Biochemist: What surface of the target, glutaredoxin, does this minibinder cover? These are the sequences.

Target: MSDFDQVPGEEPQVDERPRVTVYVKPSGKGLPVCQGCKATLRKLDEAGIPHNKIIVHDDHLELIDELKREATALGVACEMPFVHVYYPATTDETTWFGYQPDKINKLKEDHS

Starting binder: QEEEEEEESYLFSREMQKKLDKVVKELLKVFRKYKNKEISAEEALEMLEKIMEENPEIRYYAAYWARLLIKKIKRDLEKQ

Backbone model:
Amino acid sequence: MSDFDQVPGEEPQVDERPRVTVYVKPSGKGLPVCQGCKATLRKLDEAGIPHNKIIVHDDHLELIDELKREATALGVACEMPFVHVYYPATTDETTWFGYQPDKINKLKEDHS
Amino acid sequence: QEEEEEEESYLFSREMQKKLDKVVKELLKVFRKYKNKEISAEEALEMLEKIMEENPEIRYYAAYWARLLIKKIKRDLEKQ
Repeated sequence: MSDFDQVPGEEPQVDERPRVTVYVKPSGKGLPVCQGCKATLRKLDEAGIPHNKIIVHDDHLELIDELKREATALGVACEMPFVHVYYPATTDETTWFGYQPDKINKLKEDHS
Repeated sequence: QEEEEEEESYLFSREMQKKLDKVVKELLKVFRKYKNKEISAEEALEMLEKIMEENPEIRYYAAYWARLLIKKIKRDLEKQ
């Protein structure tokens, strides 16, 4: 647990639960469907894994470039979604791109 | 789909998601000022770190986003 968790926000929280954030493409009328985003969010919901999402809009150009650098460093294509998992009990983190059901299944084993 | 069955989808609540969205917007405003040369890289780094310090309850959800922006600014400084 890091320093800025000393103010827990007054609600009791199980600190061992992973913090999952899903970075997705914009959705809606006239926009292409991000199939990986849909599959990832659906799989997380079906697994009962709590998560939040952040929409990466097309005008976030510099951030999109940084995500491309992350994908290059991992040797993979920068295909959305981007998933970030933080484990507060161990301070470990993991990230991946795209729909990866094997990683979500492993997260389910760790979470519940 | 996620709008119809959201009872547990956002275990940390809609209020947490709204706060996250607000913080992300604040981070991007600082970065845009930096890119537009309205503030220096050092000023931008200080402002980004302060936003994260002021919002400890969402830092792990927003922190990776902020780290990407900070990485970009620091990378720009290394190229001077």

Structural biologist: It covers a patch of strands, the neighbouring loops and a helix rich in glutamate. The binder's fourth helix lies against the strands and that helix, while its first and second helices reach the edges of the patch. All structures and outcomes here are computed predictions, with no assay behind them.

Biochemist: Taking the starting binder as the template, what do the substitutions E2K and K71Y do?

Structural biologist: They give a poorer predicted binder, with no reliable pose. Binder Glu2 has no lasting target contact, whereas Lys71, in the fourth helix, forms a salt bridge with target Glu70. Tyrosine cannot supply that charge, but without a pose the cause stays uncertain. The template stands.

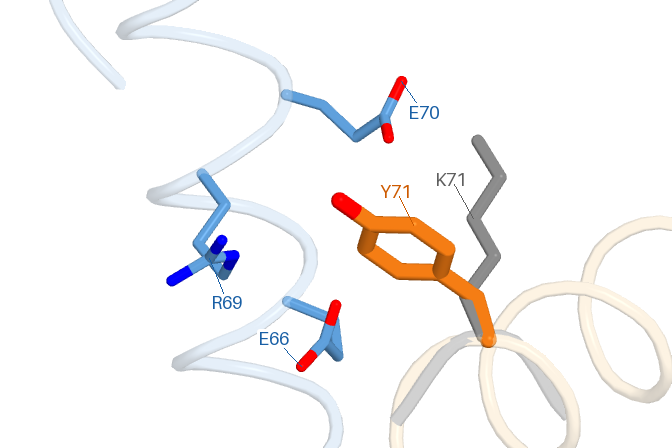
K71Y laid onto the earlier pose near target Glu66, Arg69 and Glu70, with the old side chain gray, the new one orange and target residues blue. Throughout, dashed lines are the polar contacts of just the one model drawn; a bond that most other predictions lack is treated as absent in the text.

Biochemist: What about D21N in the second helix and Y61S in the fourth?

Structural biologist: This is a better predicted binder and becomes the template. Binder residue 21 only grazes target Lys53 either way. Tyr61 rests against target Arg19 and Asn52, while Ser61 makes a backbone hydrogen bond to target Thr21. Binder Tyr64 also settles against target Glu70. A small side chain may let the helix approach the strand, though neither substitution is tested alone.

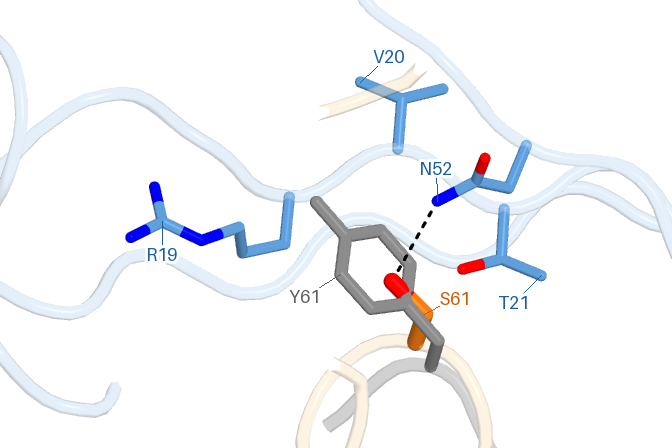
Y61S with target Arg19, Val20, Thr21 and Asn52.

Biochemist: And F12Y in the first helix, with W65L in the fourth?

Structural biologist: The design is a far better predicted binder, so both carry forward into the template. Binder Tyr12 keeps phenylalanine's packing against target Pro50, His51 and Asn52, gives up Arg19, and hydrogen-bonds to the Val20 backbone, as its added hydroxyl allows. Leu65 retains tryptophan's backbone hydrogen bond to target Tyr23 and its packing with Tyr23 and Leu63, but loses Val56. Binder Lys71's salt bridge and some nearby leucine packing also go. The new bond or a less crowded fit could explain the gain.

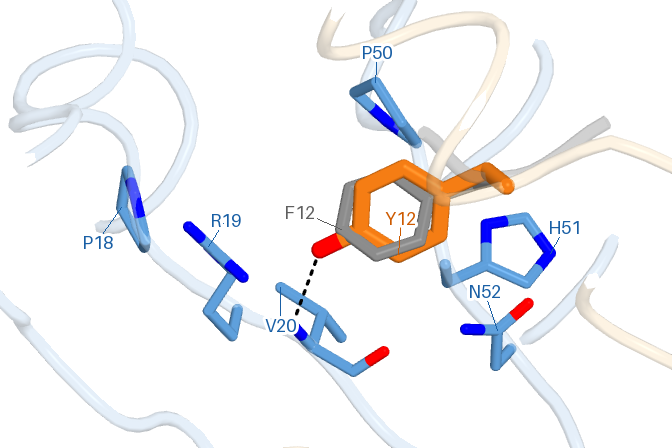
F12Y with target Val20, Pro50, His51 and Asn52.

Biochemist: How does L11W with Y64I fare?

Structural biologist: It is a poorer predicted binder, and the template stays. Binder Trp11 reaches target Arg17 and Pro50, where leucine only skims Arg19 and Asn52. Ile64 keeps tyrosine's packing with target Phe82 and His84 and adds Tyr23, but loses Thr95 and the hydrogen bond to Glu70. Isoleucine's branching near the backbone may suit this helix poorly.

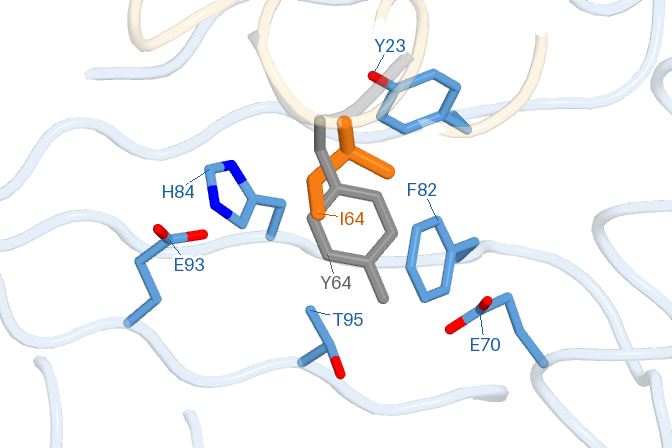
Y64I with target Tyr23, Glu70, Phe82, His84 and Thr95.

Biochemist: Suppose the substitutions are E8G and Y64L?

Structural biologist: Predicted binding is about the same, so the template is kept. Binder Gly8 gives up glutamate's salt bridge with target Arg17 and its contact with Pro50. Leu64 holds Phe82 and His84 but lets go of Glu70 and Thr95. New hydrogen bonds from binder Tyr10 and Tyr12 to the target backbone may compensate. Tyrosine's bond to Glu70 therefore seems dispensable.

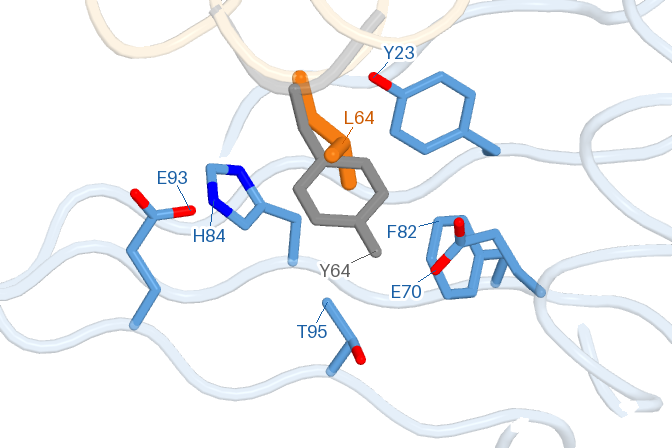
Y64L with target Glu70, Phe82, His84 and Thr95.

Biochemist: What happens with Q17Y and L20M, both in the second helix?

Structural biologist: A far poorer predicted binder results, and neither is kept. Binder Gln17 hydrogen-bonds to the backbone of target Lys53, whereas Tyr17 merely brushes Asn52 and Lys53. Met20 contacts target Asn52 and Ile54 just as leucine does. That points toward the lost bond, since an amide pairs well with exposed backbone.

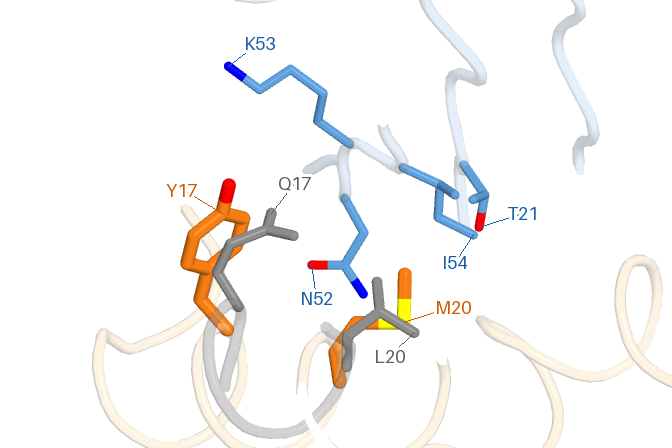
L20M and Q17Y with target Asn52, Lys53 and Ile54.

Biochemist: And L20D with S61W?

Structural biologist: This design is a far poorer predicted binder, lacking any dependable pose, and is set aside. Aspartate puts a charge where binder Leu20 meets the hydrophobic target Ile54. Tryptophan adds bulk where binder Ser61 hydrogen-bonds to target Thr21 and Asn52. Either could plausibly disrupt the fit.

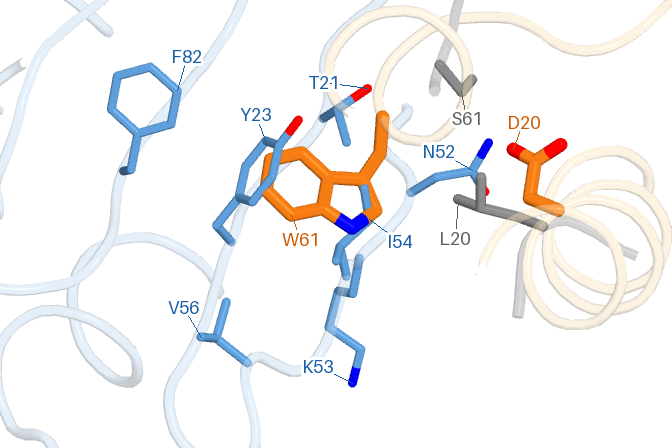
S61W and L20D laid onto the earlier pose near target Thr21, Asn52 and Ile54.

Biochemist: What comes of Y12W and R75K?

Structural biologist: They make a far poorer predicted binder, leaving the template unchanged. Binder Trp12 spreads onto target Arg17 and Arg19 but loses the bond to Val20. Arg75, in the fourth helix, pairs with target Glu66 and lies against Arg69 despite their like charges; Lys75 holds neither. Binder Lys72 also comes near Arg69, and Lys35 leaves target Glu62. Positive charge alone may not replace arginine's reach and flat tip.

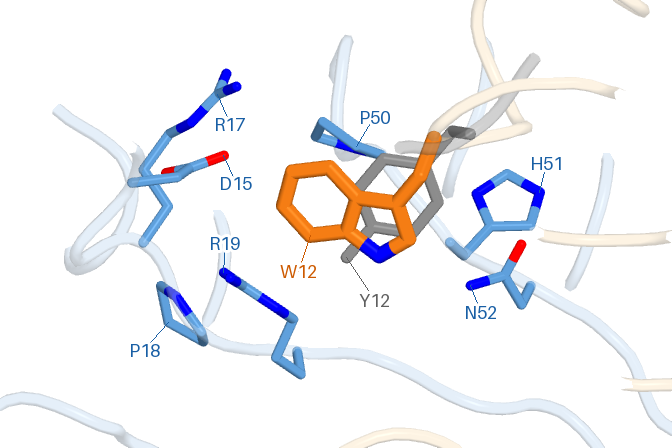
Y12W with target Arg17, Arg19, Pro50, His51 and Asn52.

Biochemist: How about Q17L with R67S?

Structural biologist: That is a far poorer predicted binder, so the template remains. Binder Leu17 has no amide to bond with the target Lys53 backbone and hardly reaches that residue. Ser67, in the fourth helix, loses arginine's salt bridge with target Glu93, and the pose moves. Losing Gln17 again accompanies a large drop, which suggests that it matters.

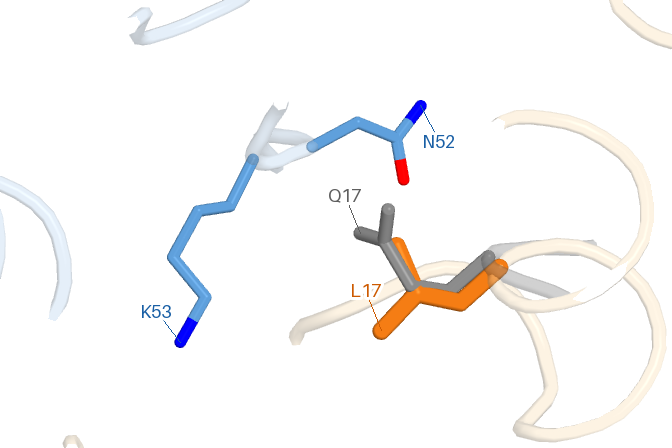
Q17L with target Asn52 and Lys53.

Biochemist: What do L28V in the second helix and L65F do?

Structural biologist: The pair yields a poorer predicted binder and is dropped. Binder Val28 is shorter than leucine and nearly loses target His60. Phe65 keeps leucine's contacts and adds target Ile54. The pose shifts, with binder Leu68 gaining target Leu63 and Leu67, yet the extra packing brings no net benefit. The thinner contact at 28 or the ring's bulk may be responsible.

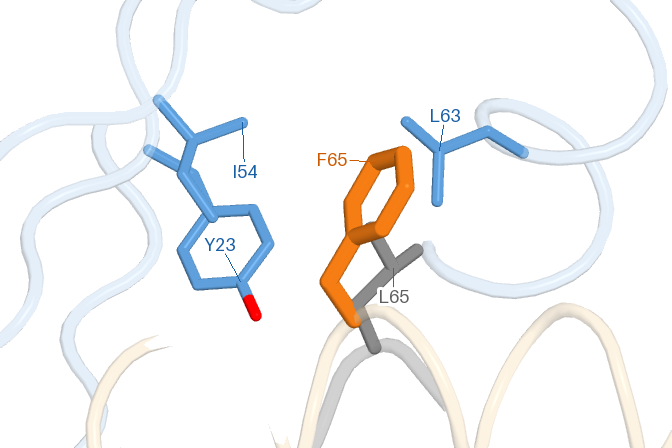
L65F with target Tyr23, Ile54 and Leu63.

Biochemist: And L28F with L65K at those same positions?

Structural biologist: This one is a far poorer predicted binder and is not carried forward. Binder Phe28 still rests on target His60. Lys65 keeps target Tyr23 but loses Leu63, while binder Ser61 loses its bond to Thr21 and Lys35 leaves Glu62. A charge probably sits badly in this hydrophobic spot.

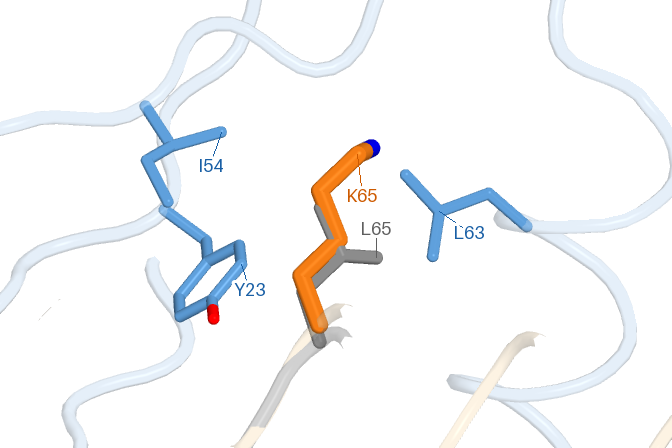
L65K with target Tyr23, Ile54 and Leu63.

Biochemist: What about K35R in the second helix, with R75L?

Structural biologist: The outcome is a far poorer predicted binder, and the template holds. Binder Arg35 forms a salt bridge with target Glu62, which lysine only leans on. Leu75, however, loses target Glu66 and Arg69, and the pose changes. The new bridge apparently cannot make up for removing Arg75.

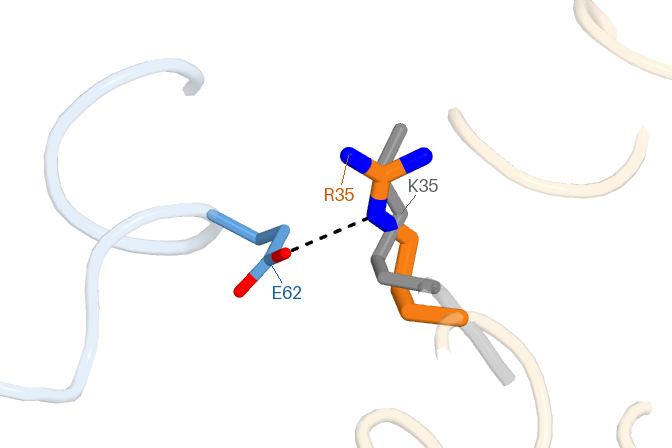
K35R with target Glu62.

Biochemist: How do E5Y and L11N, in the first helix, compare?

Structural biologist: The design is neither a better nor a poorer predicted binder, and the template stays. Binder residue 5 has no stable target contact either way. Asn11 skims target Pro50, His51 and Asn52, as loosely attached as leucine. Although the pose moves, these positions appear to contribute little.

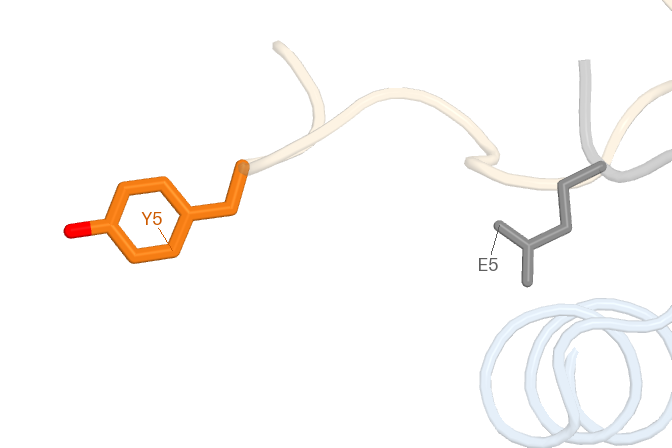
E5Y, with the old binder laid onto the new pose and no target residue close enough to draw.

Biochemist: And Y12T with R67Y?

Structural biologist: It is about as good a predicted binder as the template, which is retained. Binder Thr12 loses all of tyrosine's contacts, and Tyr67 loses the salt bridge with target Glu93. The pose shifts and binder Lys71 regains target Glu70, but that also happens in poorer designs, so the contacts do not explain this result. Neither Tyr12 nor Arg67 seems indispensable.

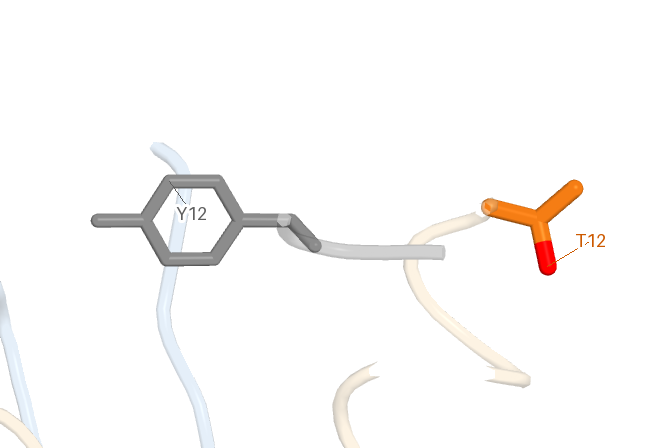
Y12T, with the old binder laid onto the new pose and no target residue close enough to draw.

Biochemist: What is the effect of N21W and R67W?

Structural biologist: They produce a poorer predicted binder, and neither is adopted. Binder Trp21 loses asparagine's faint contact with target Lys53. Trp67 trades the Glu93 salt bridge for a glancing touch on target Glu70, and in the shifted pose binder Tyr64 stops packing against Glu70. Since Tyr67 is tolerated without that bridge, tryptophan's bulk at either site may be the problem.

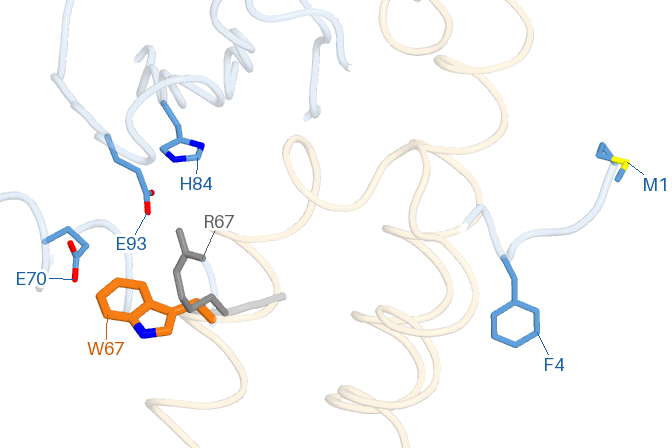
R67W with target Glu70, His84 and Glu93.

Biochemist: And R59F with R75W, both in the fourth helix?

Structural biologist: That is a poorer predicted binder, so the template is unchanged. Binder Arg59 only grazes target Asp3 and Phe4, and Phe59 makes no lasting contact. Trp75 loses target Glu66 and Arg69, and binder Tyr64 loses its packing on Glu70. The missing Arg75 salt bridge is again a likely cause.

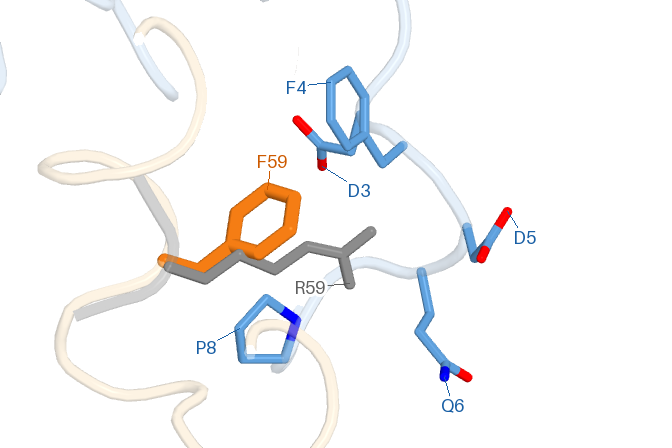
R59F with target Asp3, Phe4 and Asp5.

Biochemist: Which design comes out best overall?

Structural biologist: The template carrying F12Y, D21N, Y61S and W65L. It is a far better predicted binder than the start, with a confidently modelled interface.

Final binder: QEEEEEEESYLYSREMQKKLNKVVKELLKVFRKYKNKEISAEEALEMLEKIMEENPEIRYSAAYLARLLIKKIKRDLEKQ

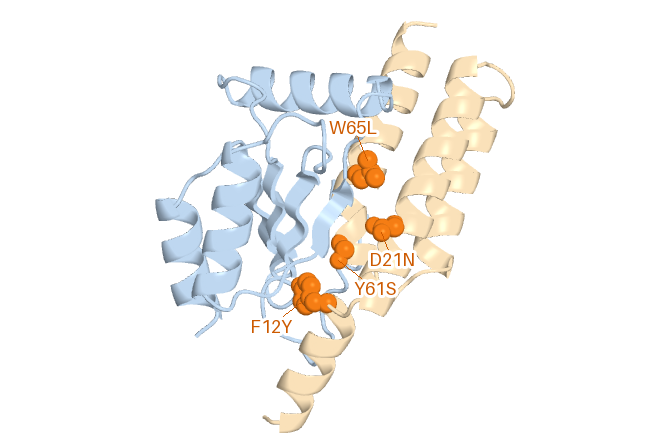
The whole final complex, with the target pale blue, the binder pale orange and side chains that differ from the start as orange spheres.

Biochemist: So what does this target want from a binder?

Structural biologist: Substitutions come in pairs, so each preference is an inference. At the centre, the predictions favor a small serine at binder position 61 beside target Thr21, tyrosine or leucine at 64 against Phe82 and His84, and leucine at 65 against Tyr23 and Leu63. Along the second helix, they favor Gln17 bonding to the target Lys53 backbone, with Leu20 and Val24 covering Ile54 and Leu28 meeting His60. They also favor binder Arg75 opposite target Glu66, since every design replacing it is a poorer predicted binder. Binder Tyr12 suits the target's Val20 backbone but, like Arg67, appears replaceable.

The predictions argue against charge at binder positions 20 and 65, bulky rings at 61, and losing the amide at 17. They also discourage adding tryptophan simply to touch more surface, because extra contacts do not reliably make a better predicted binder.